# An antibody Fv against a halobacterial GYD domain protein

The target is a GYD domain-containing protein from Halobacteria, and the sequence here may be just one domain of it.

Target sequence: MPTYVTLWNFTPEGAKTVQDSPSNLDRVADRFQELGGELREYYLLMGQYDSVSICDFPDDQTAAQAVLSVLEEGNATAETLRGFTGEEFAKMVDDMA

The binder is an antibody Fv, with a heavy (VH) and a light (VL) variable domain.

Starting design: VH: QVQLVQSGAEVKKPGSSVKVSCKASGGSPSGNVISWVRQAPGQGLEWMGGIIVKLDRANYAQKFQGRVTITADESTSTAYMELSSLRSEDTAVYYCARAEFDPDGRSSYVWGKGTTVTVSS VL: QSVLTQPPSVSAAPGQKVTISCSGSSSKYESDRVSWYQQLPGTAPKLLIYDNDERPSGIPDRFSGSKSGTSATLGITGLQTGDEADYYCGTKKHFRARDMVFGGGTKLTVL

In silico complex, binder last:
């Protein structure tokens, strides 16, 4: 199952409503499930990024739709990375000639 | 307006297994989140587990871990719950519930009519 | 091991108002969203309220929901004899949970 890591920053508009962020996270998680994916982990961060999500989606198009559905609300920006688990990495190494 | 059609009532002996089905008809053709909830006679509602269909990912209440298996067949829009090593305490009505989403993305559940499972000697 | 507490019963006369409470005893997390279900005798649970205060289509506005902190309330006005039922609150504990957590239920008697 493809894994996606998204690094988020609040926009100025999103920062003004930060007290709503826990409820908004629940709604985002429901939306991801509606699209056929799952929000597995979420961390509020200190530093360059404001938060990180780790998600599973059935394919890249679904992952992109999920991120876009969050972006269109105007409260965050995103940098999304296609991730591979440590087990997947080990298998890639084993399959190398 | 989706309807969830569950399989018929079953009478089982202790130590056996039961497999209950839940088929979606009408409304949205694919629900991604299905939960199973049971209710013993005169008792409240008890969540047993659920599945994200497109990920084939099930999660179970700790009380049922090891005895319950939840699966789904997306091609037939049908979810299944199998409970093994049945005891008299497992006598209950077993409900499936499917997550539905409003236009704002808020989730809620639609319930099947229930399947009565009686476990007796 | 329910984390949601409801009174075991409430009663009122036809035409009156009743409220049913649902309190979380172990939640440190105020983002939980509460649903309310009506179970008429011999039937499956039916959704009345979701997301704390939203009514699905077909539910009359005499049913209402609210939430403050870890406590949620179902309000029913203009009580009818057909409202005699068991009422359950339910919630999910956090964003990735598929777990449904139910209160113990409240039996409403309309005298």
């Amino acid at each position: 199952m493809p894994t996606y890591v998204t690094l988020w920053n609040f926009t100025p508009e999103g920062a003004k409503t930060v007290q709503d962020s826990p409820s908004n996270l629940d709604r985002v998680a429901d939306r991801f499930q509606e699209l056929g994916g799952e929000l597995r982990e979420y961390y509020l961060l200190m530093g360059q990024y404001d938060s990180v999500s780790i998600c599973d989606f059935p394919d890249d198009q679904t992952a992109a739709q999920a991120v876009l559905s969050v972006l269109e609300e105007g409260n965050a920006t995103a940098e999304t990375l296609r991730g591979f688990t440590g087990e997947e990495f080990a298998k890639m190494v084993d399959d190398m000639a | 307006q989706v309807q969830l059609v569950q399989s018929g009532a079953e009478v089982k002996k202790p130590g056996s297994s039961v497999k209950v089905s839940c088929k979606a008809s009408g409304g949205s053709p694919s629900g991604n989140v299905i939960s199973w909830v049971r209710q013993a006679p005169g008792q409240g509602l008890e969540w047993m587990g659920g599945i994200i269909v497109k990920l084939d990912r099930a999660n179970y209440a700790q009380k049922f871990q090891g005895r319950v298996t939840i699966t789904a067949d997306e091609s037939t829009s049908t979810a299944y719950m199998e409970l093994s090593s049945l005891r008299s305490e497992d006598t209950a009505v077993y409900y499936c519930a499917r997550a539905e989403f409003d236009p704002d993305g808020r989730s809620s559940y639609v319930w099947g009519k229930g399947t009565t499972v009686t476990v007796s000697s | 091991q329910s984390v949601l507490t409801q009174p075991p019963s409430v009663s009122a006369a036809p035409g009156q108002k009743v409220t049913i409470s649902c309190s979380g005893s172990s939640s440190k997390y105020e983002s939980d969203r509460v649903s309310w279900y009506q179970q008429l005798p011999g039937t499956a649970p039916k959704l009345l309220i979701y997301d704390n205060d939203e009514r699905p289509s077909g539910i009359p506005d005499r049913f209402s929901g609210s939430k403050s902190g870890t406590s949620a309330t179902l309000g029913i006005t203009g009580l009818q004899t057909g409202d005699e039922a068991d009422y359950y609150c339910g919630t999910k504990k956090h964003f990735r949970a598929r777990d449904m957590v139910f209160g113990g239920g409240t039996k409403l008697t309309v005298l």

The site follows a helical stretch from Pro22 to Leu35, turns through Gly36 and Gly37, and continues along a strand from Glu38 to Tyr42, with Met1 and Asp56 nearby. Every structure and binding effect here comes from computation alone.

Binder residues carry a VH or VL label and are numbered sequentially along each chain, while unlabelled residues belong to the target. Each mutant is built from and compared with the reference, the best design so far.

## The acidic patches at Glu38 and Asp30

It would seem that VH R57T with VL S31R leaves predicted affinity lower. In the starting design, VH Arg57 in CDR-H2 forms salt bridges with Glu38 and Asp56, and VL Ser31 in CDR-L1 hydrogen-bonds to Asp26. The mutant has no reliable docked structure. Threonine is short and uncharged, so losing the salt bridges is a plausible cause, though either substitution could contribute.

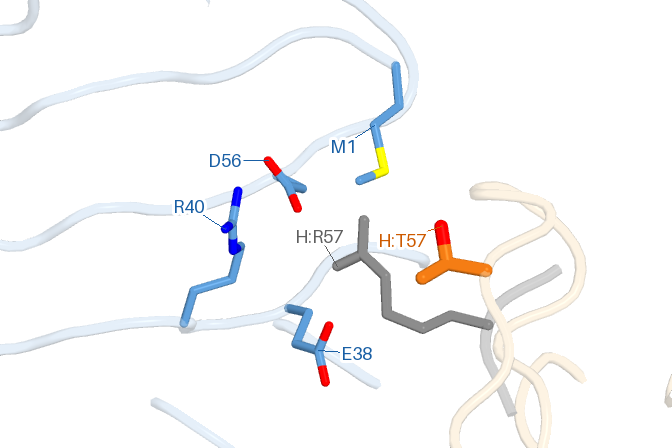
VH R57T near Glu38, Arg40 and Asp56, with the old side chain gray, the new one orange and target residues blue. In every panel, a dashed line is a polar contact in that particular model; the text goes by what most predictions agree on, which may be fewer bonds.

Once VL F95W and VL R98Y are introduced in CDR-L3, the modelled interaction persists about unaltered. VL Phe95 lies against Leu25, Asp26 and Leu39, whereas tryptophan leaves Asp26 and extends along the strand to Tyr42. VL Tyr98 trades arginine's Glu38 salt bridge for contact with Gln33, and VL Arg96 picks up Glu41. Gains and losses apparently cancel, and the reference stays.

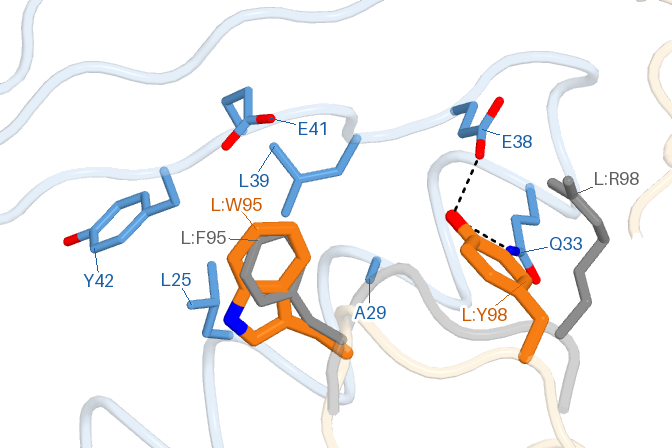
VL F95W and VL R98Y with Leu25, Gln33, Glu38, Leu39 and Tyr42.

The model says VL R33S with VL R96K weakens the interface. VL Arg33 rests on Asp26 and pairs with Asp30, a reach and charge that serine lacks. VL Arg96 only grazes the strand, and lysine keeps its charge. The mutant's placement is uncertain, but removing the arginine from the acidic helix looks the likelier cause.

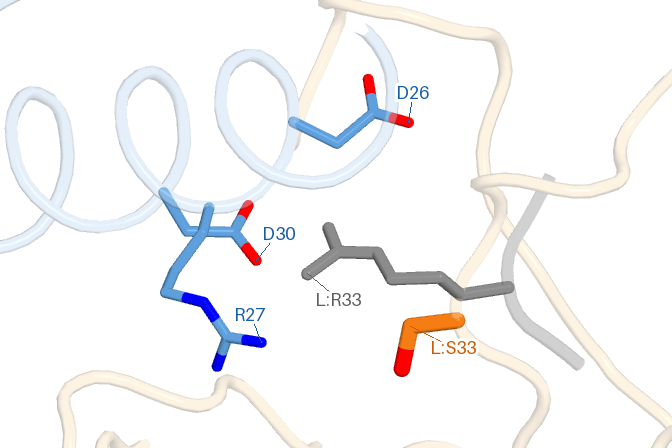
VL R33S beside Asp26, Arg27 and Asp30.

Seemingly, the VH R57F, VL R96W mutant has far lower predicted affinity than the reference. Both positions exchange a positive charge for an aromatic ring, and no dependable complex emerges. Phenylalanine cannot balance the charges of Glu38 and Asp56, while tryptophan may add unwanted bulk beside the strand.

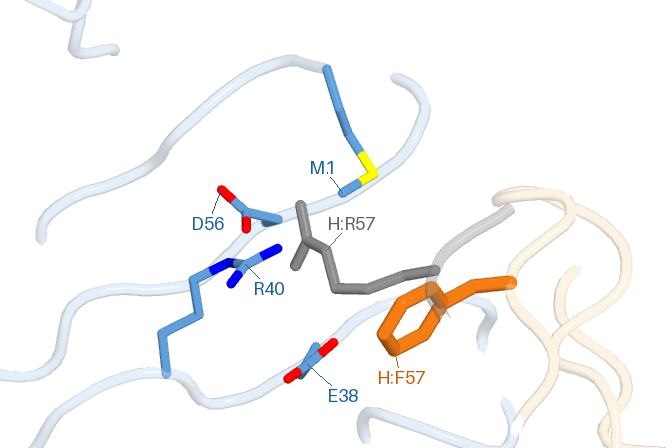
VH R57F near Met1, Glu38, Arg40 and Asp56.

It would seem that VH R57Y with VL R98K leaves computed affinity much lower. Both original arginines pair with Glu38. Tyrosine offers a hydroxyl and lysine stays positive, yet the model cannot place the mutant with confidence. A neutral polar group may be a poor stand-in for VH Arg57.

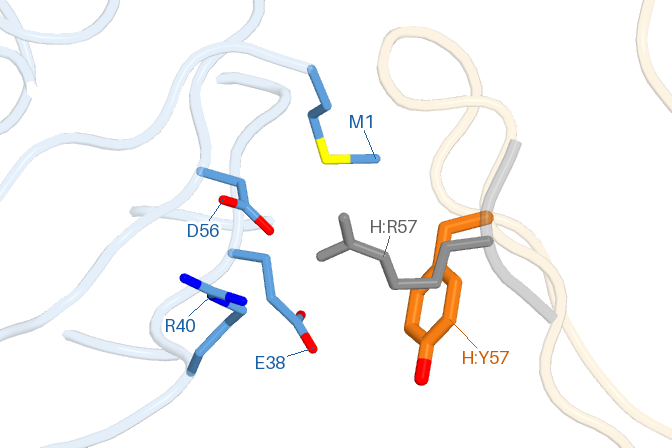
VH R57Y near Met1, Glu38, Arg40 and Asp56.

Once VH L55F and VH R57L are introduced, the predicted interaction weakens sharply. VH Leu55 sits against Met1, Gly37, Glu38 and Asp56, where a ring may not fit, and leucine at VH 57 cannot form salt bridges. The binding geometry is unresolved. Every replacement of VH Arg57 has come with a loss, although always alongside another substitution.

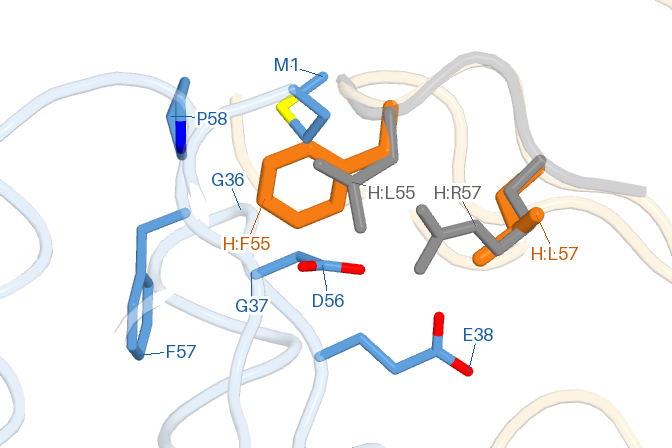
VH L55F and VH R57L, laid onto the earlier design's pose, near Met1, Gly37, Glu38 and Asp56.

## The helix face and the glycine turn

The model says VH S107T with VL D51S leaves the interface about as strong. VH Ser107 in CDR-H3 hydrogen-bonds to Asp30, but threonine finds no consistent partner. VL 51 makes no lasting contact before or after, and the VL Phe95 backbone loses its bond to Asp26. The contacts do not explain why this costs so little, and the reference is unchanged.

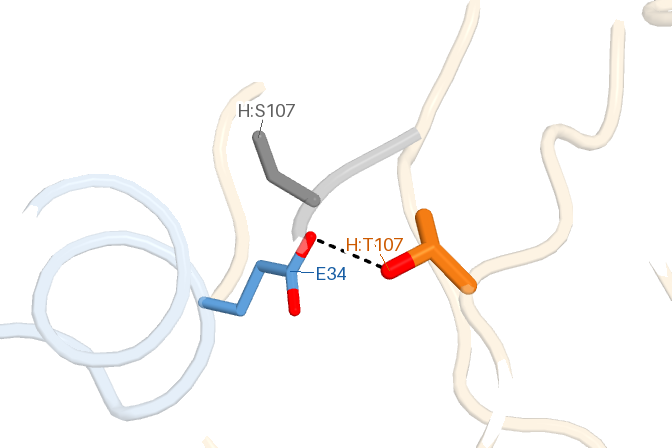
VH S107T near Glu34, with the old binder laid onto the new pose.

Seemingly, the VH I52Y, VH D104E mutant binds far more weakly in prediction. VH Ile52 nestles against Gln33 and Glu38, while VH Asp104 only brushes Arg31. Without a trustworthy structure the cause is open, but a large ring at a close contact seems more disruptive than a slightly longer acid at the edge.

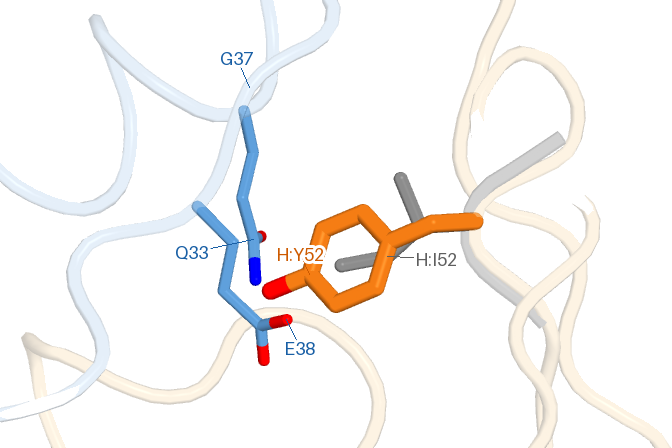
VH I52Y, laid onto the earlier design's pose, beside Gln33, Gly37 and Glu38.

It would seem that VH N32L with VL F95W leaves predicted affinity lower. VH Asn32 in CDR-H1 hydrogen-bonds to the backbone of Gln33 and Glu34, and the mutant has no settled position. Because VL Trp95 was tolerated earlier with a different partner, suspicion falls on putting a wholly nonpolar side chain against the polar end of the helix.

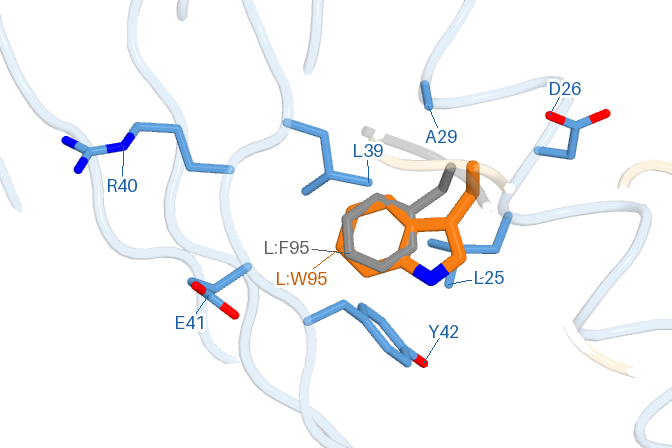
VL F95W among Leu25, Asp26, Leu39 and Tyr42.

Once VH L55F, VH G105A and VL F95L are introduced, the modelled interaction weakens greatly. The ring again replaces VH Leu55 at the glycine turn, alanine restricts the CDR-H3 backbone near Arg27 and Asp30, and leucine shrinks the side chain facing Leu25. No convincing complex forms, so their effects cannot be separated.

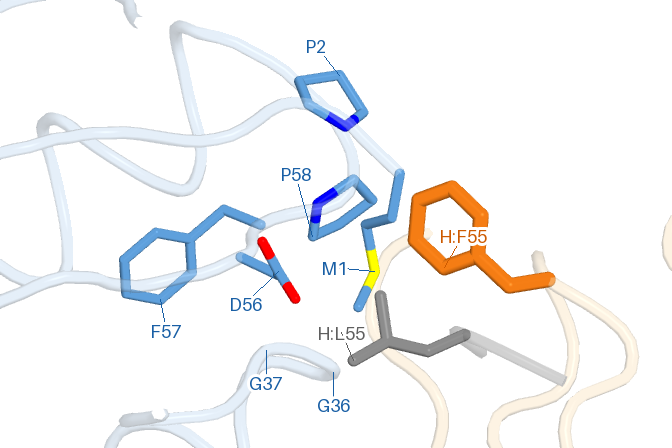
VH L55F near Met1, Gly36, Gly37 and Asp56.

## CDR-H3 and CDR-L3 across the helix and strand

The model says VH A99L with VH F101L strengthens the interface. VH Ala99 has no regular contact, whereas leucine just reaches Asp30 and Glu34. At VH 101, phenylalanine covers Asp30 and Glu34, and leucine shifts to Arg31 and Glu34. VH Asn32 also settles against Glu34. The paired leucines may fit the carbon stems of these charged side chains better, and this mutant becomes the reference.

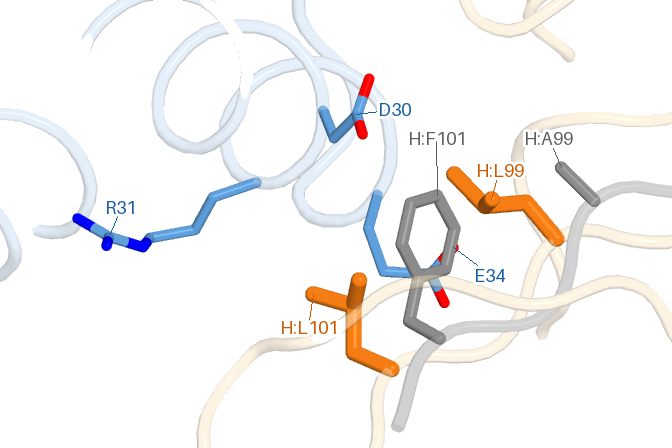
VH F101L and VH A99L beside Asp30, Arg31 and Glu34.

Seemingly, the VH L55D, VH R106N, VL R96Y mutant has far lower predicted affinity than the new reference. VH Leu55 now touches Met1, Gly37, Glu38 and Phe57, while the arginines only skim Arg27 and Glu38, respectively. The mutant cannot be docked reliably, but aspartate plausibly both sacrifices nonpolar contact and repels Glu38.

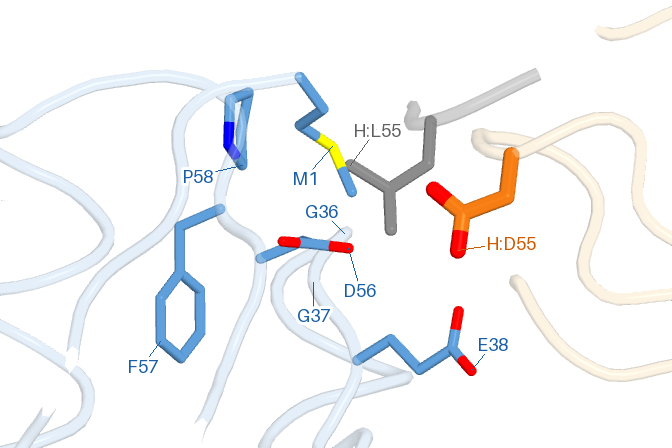
VH L55D near Met1, Gly37, Glu38, Asp56 and Phe57.

It would seem that VH L55Y, VH S107Q and VL F95Y leave computed affinity much lower. All enlarge a side chain already in contact: VH Leu55 at the turn, VH Ser107 at Asp30, and VL Phe95 at Leu25, Ala29 and Leu39. No clear binding mode appears. Crowding at VH 55 would fit the earlier phenylalanine results, though the others may contribute.

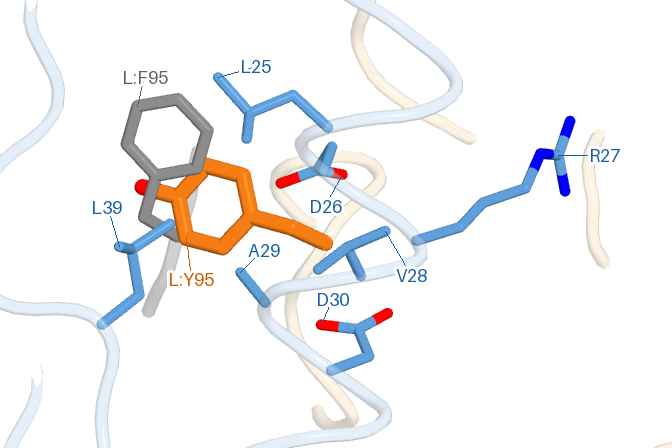
VL F95Y, laid onto the earlier design's pose, near Leu25, Ala29 and Leu39.

Once VH L101F, VL D32N and VL R98Y are introduced, the predicted interaction weakens. The restored phenylalanine swaps Arg31 for Asp30, and VH Asn32 no longer packs against Glu34. VL Asn32 loses aspartate's hydrogen bond to Ser23, and VL Tyr98 reduces the Glu38 salt bridge to a hydrogen bond. This is consistent with a preference for leucine at VH 101, without isolating it.

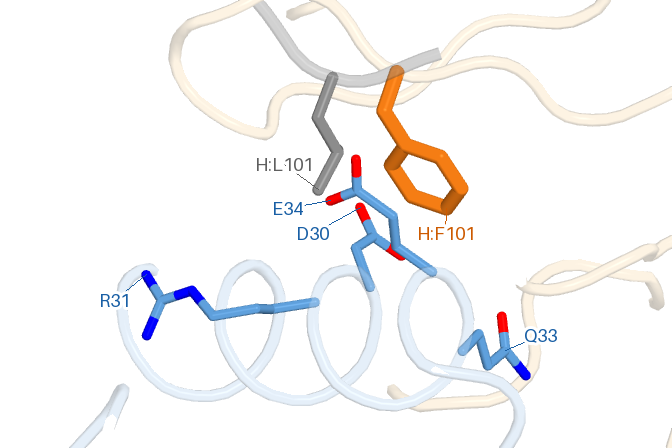
VH L101F beside Asp30, Arg31, Gln33 and Glu34.

The model says VH L99F, VL D32E and VL R96F weaken the interface. VL Phe96 gains contact with Leu39, Glu41 and Tyr42, but VH Phe99 only grazes Glu34 and VL Glu32 loses Ser23. Hydrogen bonds from VH Ser107 to Asp30 and VL Ser31 to Asp26 disappear, as does VH Asn32's packing against Glu34. New strand contact apparently cannot repay a looser hold on the helix.

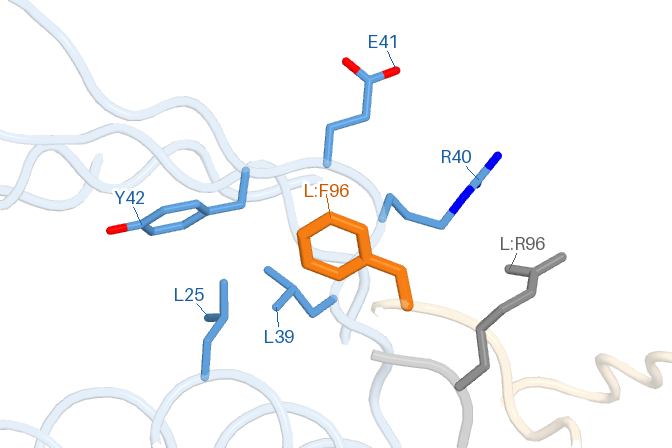
VL R96F by Leu39, Glu41 and Tyr42, with the old binder laid onto the new pose.

## The helix from Pro22 to Glu34

Seemingly, the VH P29S, VL H94G, VL F95L mutant has far higher predicted affinity than the reference. Direct contacts are modest: VH Ser29 newly brushes Glu34, VL Gly94 grazes Asp26 as histidine did, and VL Leu95 keeps Leu25 but releases Ala29 and Leu39.

Their neighbours change more. VL Arg98 leaves Glu38 to bind both the side chain and backbone of Asp26, VL Ser31 lets go of Asp26, and VL Tyr29 meets Pro22. A flexible glycine and a smaller leucine may let CDR-L3 resettle on the helix. VL F95L also appeared in a much poorer mutant, so credit stays with the combination, which becomes the reference.

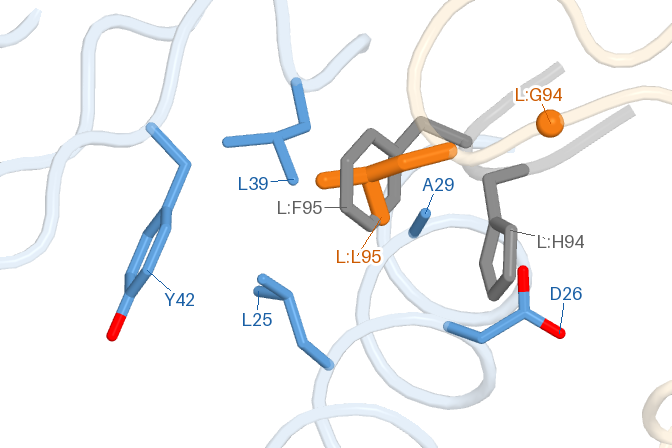
VL F95L and VL H94G near Leu25, Asp26, Ala29 and Leu39.

It would seem that VH R106Y with VL D32F leaves modelled affinity lower. Both remove a nearby like charge, at Arg27 and Asp26 respectively, and tyrosine packs against Arg27. VL Arg98 regains Glu38, and VL Leu95 regains Ala29. However, VL Phe32 cannot hydrogen-bond to Ser23, VL Tyr29 leaves Pro22, VH Leu99 loses its packing on Asp30, and VL Arg33 releases the Asp26 backbone. These losses may outweigh the relieved repulsion.

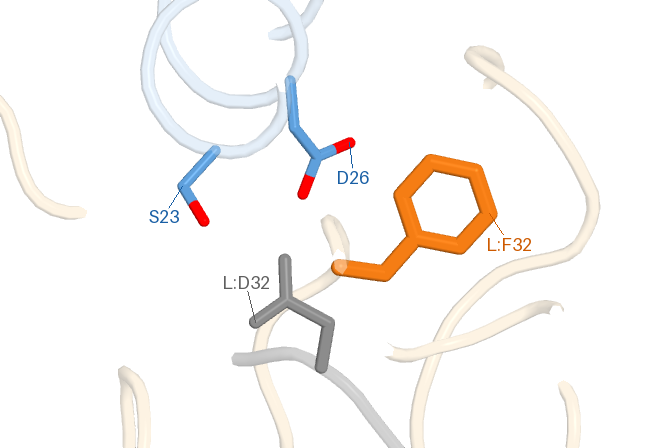
VL D32F beside Ser23 and Asp26.

Once VH N32K, VH I52S and VH K54S are introduced, the predicted interaction stays much the same. VH Lys32 gives up asparagine's backbone hydrogen bond but lies along Glu34 and Gly36. VH Ser52 retains only a light touch on Glu38, and VH Ser54 meets Gly36 as lysine did. Gains elsewhere, including a VL Lys92 salt bridge to Asp26, appear to offset lost contacts with Pro22, Ser23 and Asp30. The reference stays.

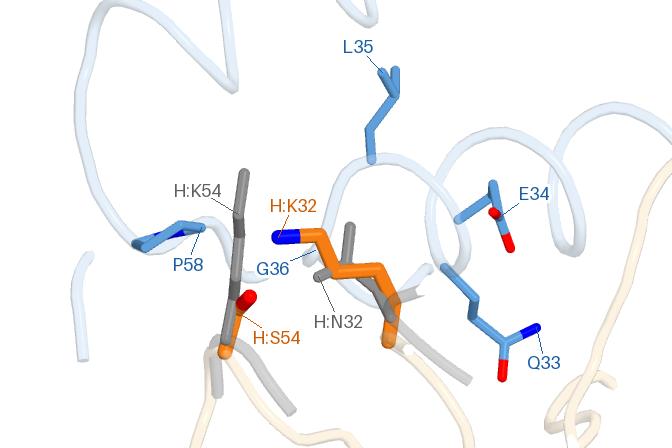
VH N32K and VH K54S near Gln33, Glu34 and Gly36.

## The whole interface

The best design carries VH P29S, VH A99L, VH F101L, VL H94G and VL F95L. It is predicted to bind far better than the start, with moderate confidence in the modelled interface.

Final design: VH: QVQLVQSGAEVKKPGSSVKVSCKASGGSSSGNVISWVRQAPGQGLEWMGGIIVKLDRANYAQKFQGRVTITADESTSTAYMELSSLRSEDTAVYYCARLELDPDGRSSYVWGKGTTVTVSS VL: QSVLTQPPSVSAAPGQKVTISCSGSSSKYESDRVSWYQQLPGTAPKLLIYDNDERPSGIPDRFSGSKSGTSATLGITGLQTGDEADYYCGTKKGLRARDMVFGGGTKLTVL

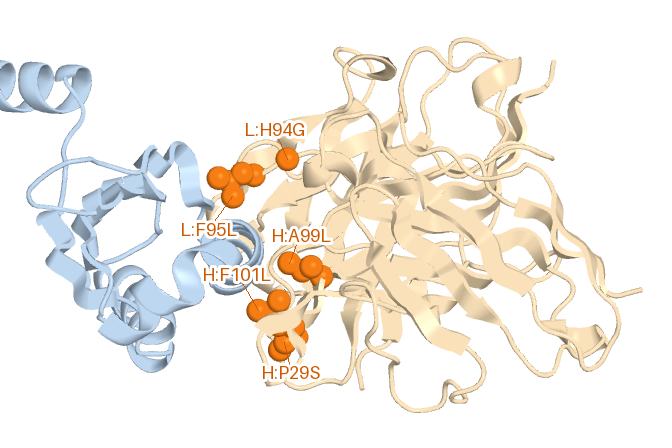
The final complex, with the target pale blue, the binder pale orange and side chains that differ from the start as orange spheres.

Since substitutions always came in groups, preferences at single positions are inferences. The predictions favor long, positive side chains against the target's acids: VH Arg57 at Glu38 and Asp56, VL Arg33 and VL Arg98 at Asp26 and Asp30, VL Lys92 at Asp30, and VL Arg96 at Glu41.

For packing, they favor leucine: VH 55 against Met1 and Gly37, VH 99 and VH 101 against the helix, and VL 95 against Leu25, beside a glycine at VL 94. VH 32 appears to want a side chain with a polar tip, and VL 32 does best as aspartate near Ser23, although that hydrogen bond can be lost without evident cost.

They disfavor neutral replacements for VH Arg57 or VL Arg33, rings at VH 52 or VH 55, an acid at VH 55, and extra strand contact gained at the expense of the helix.